Designing a nanobody against the C-terminal domain of CinA

The surface this nanobody covers is a helix and a neighboring strand, with hydrophobic side chains in the middle and charged ones around the rim. It belongs to the C-terminal domain of CinA type S from Klebsiella pneumoniae. All structures here are computed, and every verdict on binding is a prediction drawn from them rather than a measurement.

Target: MTDSELMQLSEKIGRALKARGATVTTAESCTGGWIAKAITDIAGSSAWFERGFVTYSNEAKSQMIGVSEATLRDNGAVSEPVVVEMAIGALRAARADYAISVAASPGRMAAASKSRSARYGSASPA

Starting nanobody: QVQLVESGGGSVQAGGSLRLSCAASGTTLSTYSTGWFRQAPGKEREGVAALITSSGSTYYADSVKGRFTVSLDNAKNTVYLQMNSLKPEDTALYYCAAFYSISVGDIILILAAYWGQGTQVTVSA

Predicted starting complex, target first:
């Protein structure tokens, strides 16, 4: 995905969120805040994005956004159970309507920075 | 595309039980992690329970642990929230959500992307 395509996607997401009066948060591990950067690159994004969480250590995930220590121990930090709990924790901590959470191995995001970006689905709380 | 429809809400006295259902169409729910969220009037939406597809493990908010149980019926493509020992503070609009998962190598991305319309639960003293 090109930078232009990522910016267009972020604009679409922002427009949809603004129309709903809704907010999004992020919970990121080992991405350097790349998802939050893509969101905040859009002018006016303070209307739908107030905060995101960047956590590196397992302790930070537990303390900042409430990821269970047992889940981290049993599954490892780069696992679906952990990333789902990151999303749940971020939604509550940020008091947001939607969440994007991501985990990557240390150093991996430099190699994968051009491969994928976050998406919001078509679901709409009416 | 994925469509989620909640049902089973209603009015109940404190101490009672309700079972919420979230029926999915357009996909097979067993391929998604799913969650239950609630929003009381004037409050923000909070996560209540989740079922993690890859491990079969569950998540519960502290306020509902021991009282609520999430489960999946693959044959009916439906996720349930069994709510026991209900309290007035459980009064809320309850939403079902599906978590869209993308994996590229060892990068995992989750979007809380699909939401139902909600079903009202009212617990009277």
């Amino acid at each position: 995905m090109t930078d232009s395509e990522l910016m267009q996607l972020s604009e679409k997401i922002g427009r949809a969120l603004k129309a709903r009066g809704a907010t999004v948060t992020t919970a990121e591990s080992c991405t350097g805040g790349w998802i939050a950067k893509a969101i905040t690159d859009i002018a006016g994004s303070s209307a739908w994005f107030e905060r995101g969480f960047v956590t590196y250590s397992n302790e930070a995930k537990s303390q900042m956004i409430g990821v269970s220590e047992a889940t981290l121990r049993d599954n490892g930090a780069v696992s679906e159970p952990v990333v789902v709990e990151m999303a749940i924790g971020a939604l509550r901590a940020a008091r947001a309507d939607y969440a994007i959470s991501v985990a990557a191995s240390p150093g991996r995001m430099a190699a994968a920075s051009k491969s994928r970006s976050a998406r919001y689905g078509s679901a709409s709380p009416a | 595309q994925v469509q989620l429809v909640e049902s089973g809400g209603g009015s109940v006295q404190a101490g009672g039980s309700l079972r919420l259902s979230c029926a999915a169409s357009g996909t097979t729910l067993s391929t998604y992690s799913t969650g239950w969220f609630r929003q009381a009037p004037g409050k923000e939406r909070e996560g209540v329970a989740a079922l993690i597809t890859s491990s079969g493990s569950t998540y519960y908010a502290d306020s509902v642990k021991g009282r609520f149980t999430v489960s999946l019926d693959n044959a009916k493509n439906t996720v349930y929230l069994q709510m026991n020992s209900l309290k007035p503070e459980d009064t809320a609009l309850y939403y079902c959500a599906a978590f869209y998962s993308i994996s590229v190598g060892d990068i995992i991305l989750i979007l809380a992307a699909y939401w139902g319309q909600g079903t009202q639960v009212t617990v009277s003293a």

The binder's CDR3 pairs with the strand, its residues 108, 110 and 112 making backbone hydrogen bonds to target A103, S101 and A99. CDR1, CDR2 and part of the framework cover the helix. Each variant is made from the best design so far, which I call the template.

The first variant combines L109N and L111S in CDR3, where L109 rests on target V102 and L111 on target R119 and Y120. The binder is predicted to be far looser than the template, and no reliable pose emerges. Two small polar side chains probably cannot replace the leucines' hydrophobic packing, though their effects cannot be separated.

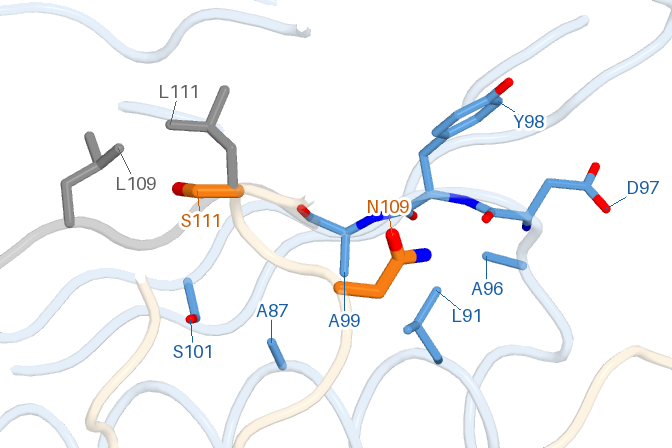
L109N and L111S laid onto the earlier pose near target L91, Y98, A99 and S101, with old side chains gray, new ones orange and target residues blue. Here and below, any dashes link polar atoms that lie close in one sampled model; only those that persist from model to model count as bonds in the text.

V104D replaces a CDR3 valine lying against target S115. The change is predicted to help binding, and it enters the template. D104 forms a salt bridge with target R108, which already pairs with binder D106. A second carboxylate beside that arginine seems to outweigh a little lost packing nearby.

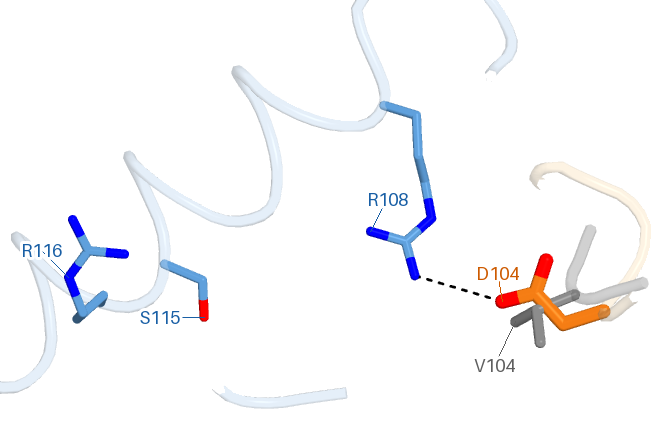
V104D with target R108, S115 and R116.

I108F changes a CDR3 residue nestled among target V78, S79, E80 and V83. The predicted advantage goes to the template. Phenylalanine keeps the same neighbors and the backbone bond, so the contacts do not explain the loss. The flat ring may simply fit less well.

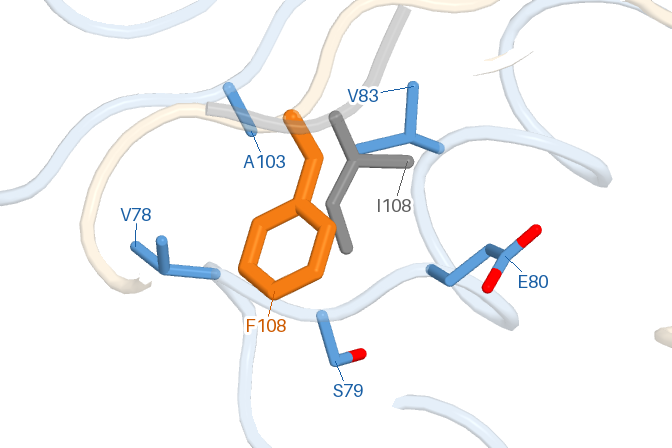
I108F with target V78, S79, E80, V83 and A103.

A50F enlarges a CDR2 alanine that only grazes target V84 and I88. This binder is expected to be looser than the template. The ring reaches target V84 and E85, but binder I52 loses V84, Y59 loses E85 and F37 loses target L91. It apparently gains its contacts by displacing its neighbors.

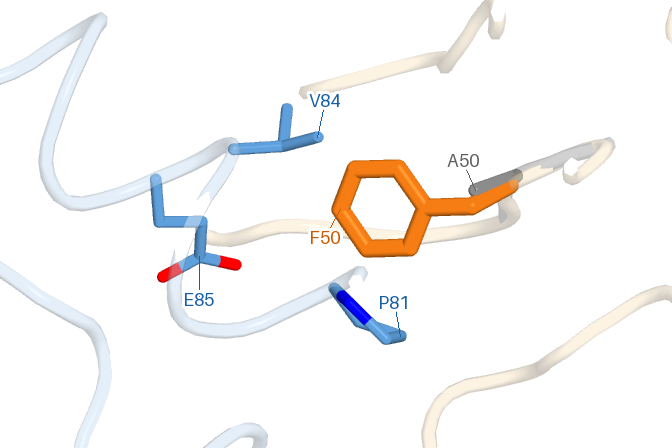
A50F with target P81, V84 and E85, the old binder laid onto the new pose.

Next come I108R and L109T. I108 sits against target V78 through E80 and V83, while L109 now leans on target I100. The pair is predicted to hurt binding badly, and the nanobody has no dependable placement. Burying a charge at 108 is a plausible cost, as is weaker hydrophobic contact at 109.

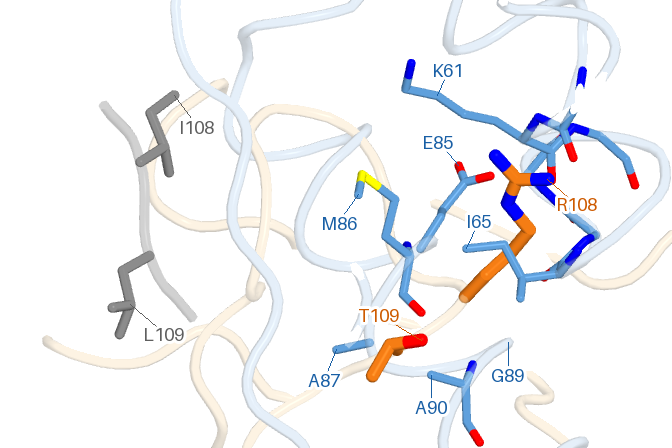
I108R and L109T laid onto the earlier pose, with target residues including K61, I65, E85 and M86.

In CDR2, I52W comes with T53N. I52 touches target E80, P81 and V84, whereas T53 has no consistent partner. The template holds a large predicted advantage. W52 keeps those neighbors and N53 brushes target E80, but the pose moves, pulling binder Y59 off target E85 and I88, and binder F37 off target L91. The extra bulk may pry the nanobody from the helix.

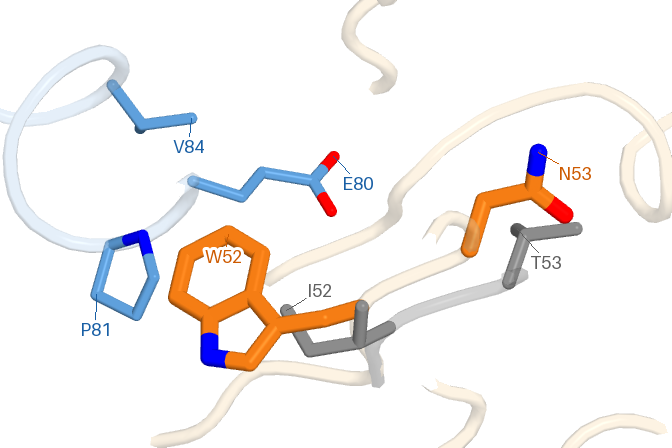
I52W and T53N with target E80, P81 and V84, the old binder laid onto the new pose.

A112I and A113L alter the end of CDR3. Binder A112 offers just its backbone bond to target A99, and A113 skims target Y98. The binder is predicted to be tighter, and both replacements carry forward. I112 keeps the bond and adds packing against target A87, L91 and A99, while L113 makes only glancing contact. Filling a hydrophobic space between helix and strand is the likely benefit, although this pair alone cannot assign credit.

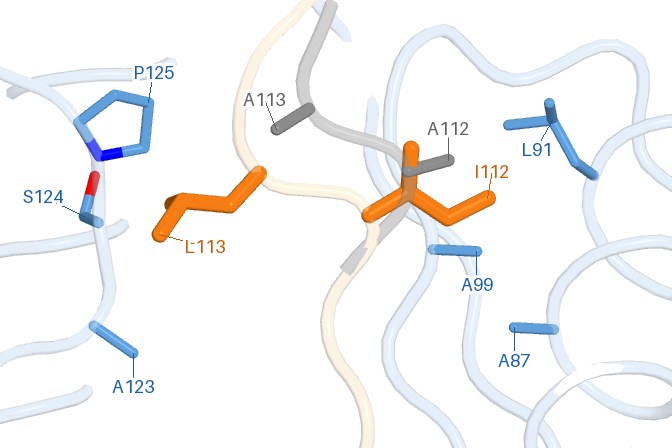
A112I and A113L with target A87, L91, A99 and P125.

Y59N and I108R involve two loops: Y59 in CDR2 covers target E85 and I88, and I108 in CDR3 occupies its niche by target V78 and V83. The change is computed to hurt binding severely, leaving no trustworthy pose. Arginine at 108 is again a suspect, but it is not tested alone, and removing the tyrosine ring could matter too.

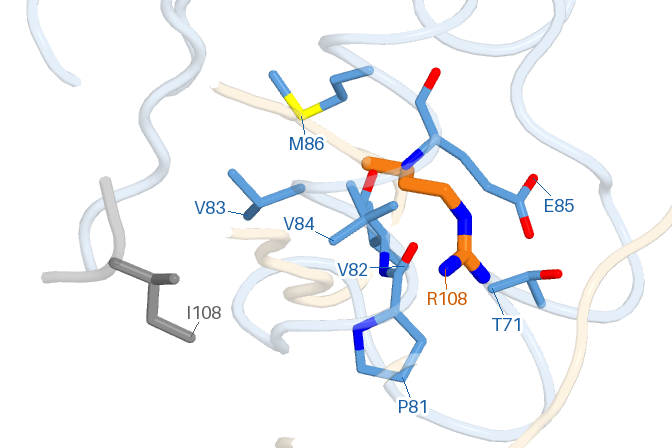
I108R laid onto the earlier pose, with target T71 and P81 through M86.

S54W is paired with I107Y. In CDR2, S54 hydrogen bonds to target E80, and in CDR3, I107 lies on target A104 and R108. The prediction favors the template by a wide margin. W54 touches E80 without the bond, Y107 meets target V102 and A104, and in the shifted pose binder S33 also loses its bond to E80. Stripping that carboxylate of hydroxyl partners probably contributes.

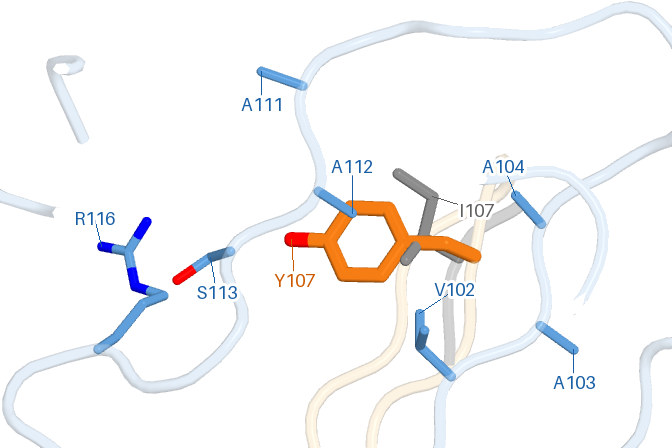
I107Y with target V102, A103, A104 and R116.

I110M and L111V fall in the paired stretch of CDR3, where I110 contacts target E80, V83 and V84, and L111 contacts target I100. Predicted binding is on par with the template, which stays unchanged. Both new residues keep those partners, and the backbone bond to target S101 survives, although binder D104 and I107 lose contact with target R108. These two positions seem to tolerate modest hydrophobic swaps.

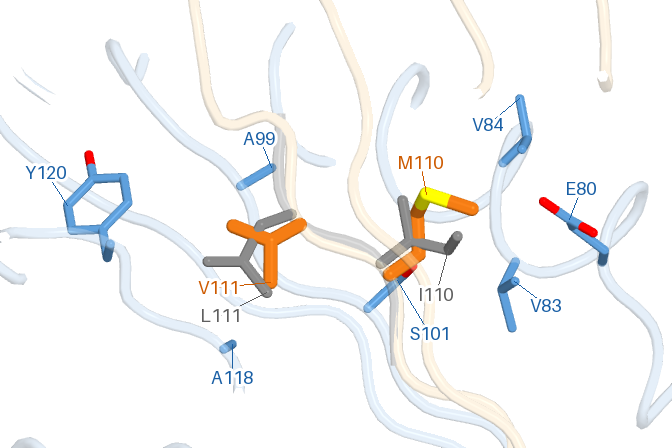
I110M and L111V with target E80, V83, V84 and S101.

D104Q replaces the aspartate that pairs with target R108 and touches target R116. The change is predicted to hurt binding greatly. Glutamine finds no lasting contact, and farther away binder S33 and E46 lose their links to target E80 and R92. Together with V104D, this suggests that the position benefits from negative charge rather than mere polarity, though the distant losses may add to the drop.

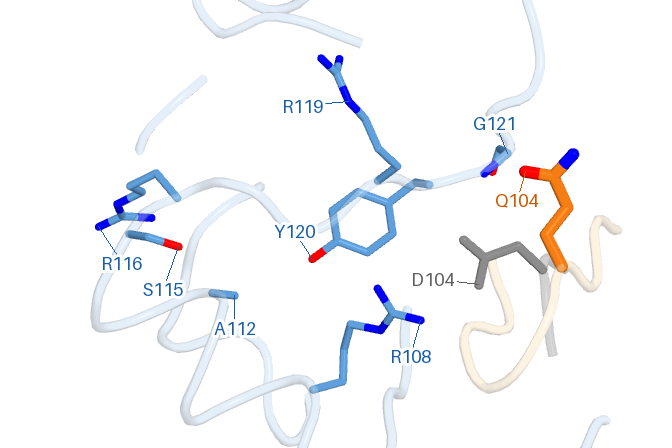
D104Q with target R108, S115, R116 and R119.

S55W and I110V change a CDR2 serine that hardly reaches target P81 and the CDR3 isoleucine on target E80, V83 and V84. The predicted advantage goes to the variant, which becomes the template. W55 spreads over target N75, S79, E80 and P81. V110 retains target V83 and V84 and adds a hydrogen bond to target S101, while binder I112 loses target A87. The indole plausibly covers free surface at the rim, but either replacement could supply the gain.

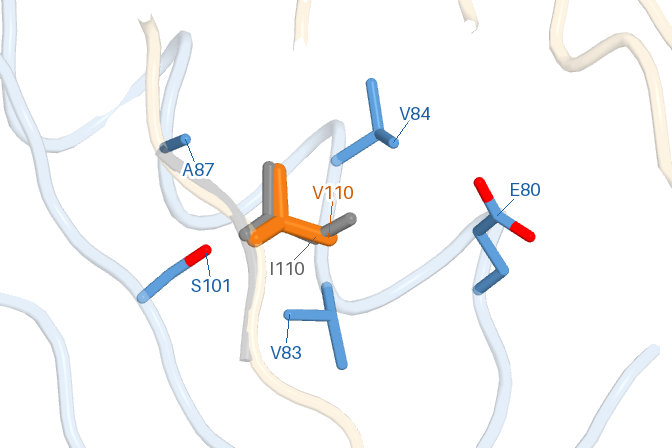
I110V with target E80, V83, V84, A87 and S101.

I112E swaps the CDR3 isoleucine that rests on target L91 and bonds to the backbone of target A99. The binder is expected to be far looser than the template, and it cannot be placed with confidence. A carboxylate here would presumably shed water without finding a compensating partner.

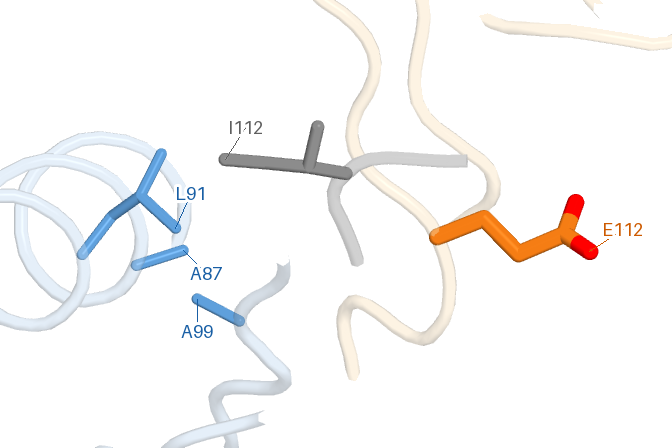
I112E with target A87, L91 and A99.

L113A restores alanine where the CDR3 leucine lightly touches target Y98. The change is predicted to be about neutral for binding, so the template keeps L113. Alanine makes the same faint contact, which points to I112 as the source of the earlier paired gain.

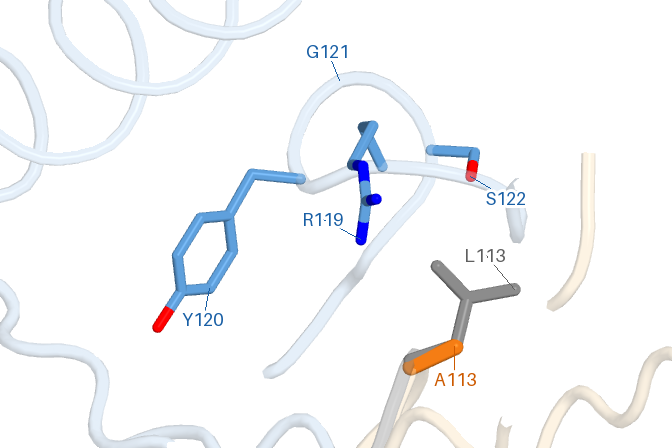
L113A with target R119, Y120, G121 and S122.

S33G and I52A trim the CDR1 serine bonded to target E80 and the CDR2 isoleucine on target E80, P81 and V84. The template has the predicted advantage. G33 makes no stable contact, A52 keeps only E80, and binder E46 loses its salt bridge to target R92. New hydrogen bonds from binder T53 to E80 apparently do not make up the difference.

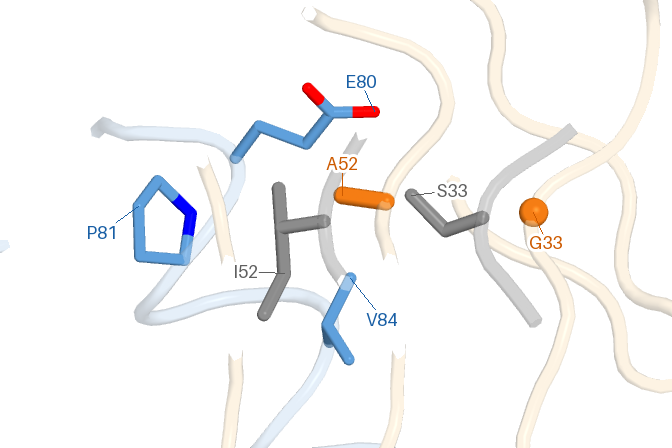
S33G and I52A with target E80, P81 and V84.

The best design overall carries S55W, V104D, I110V, A112I and A113L. Its interface is modelled with confidence, and it is predicted to bind far better than the starting nanobody.

Final nanobody: QVQLVESGGGSVQAGGSLRLSCAASGTTLSTYSTGWFRQAPGKEREGVAALITSWGSTYYADSVKGRFTVSLDNAKNTVYLQMNSLKPEDTALYYCAAFYSISDGDIILVLILYWGQGTQVTVSA

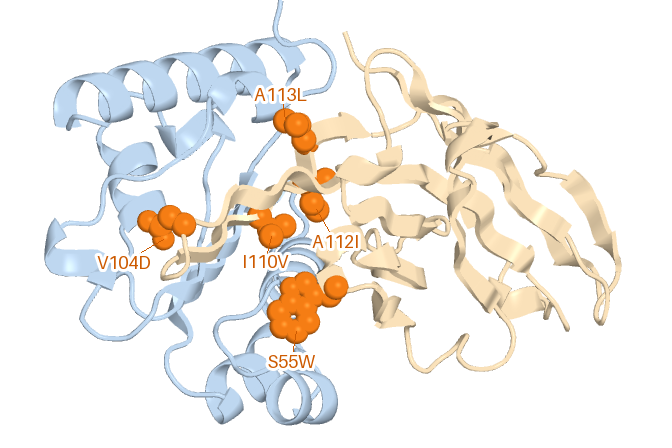
The final complex, with the target pale blue, the binder pale orange and side chains that differ from the start as orange spheres.

For this target, the predictions favor a CDR3 that pairs with the strand and stays hydrophobic from 107 to 112, particularly with isoleucine at 108 and 112. Positions 110 and 111 allow some variation, and 113 appears to matter little. Around that core, they favor binder acids at 104 and 106 for target R108 and at 46 for target R92, plus small hydrogen bond donors at 33 and 54 for target E80. Binder F37, I52, Y59 and F99 cover the helix, with room for tryptophan at 55 on the rim. They disfavor charged or polar replacements in the paired stretch, losing the charge at 104, trimming 33 and 52 together, and phenylalanine at 50 or 108. Large aromatics at 52, 54 and 107 also look risky, though each is seen only alongside another replacement.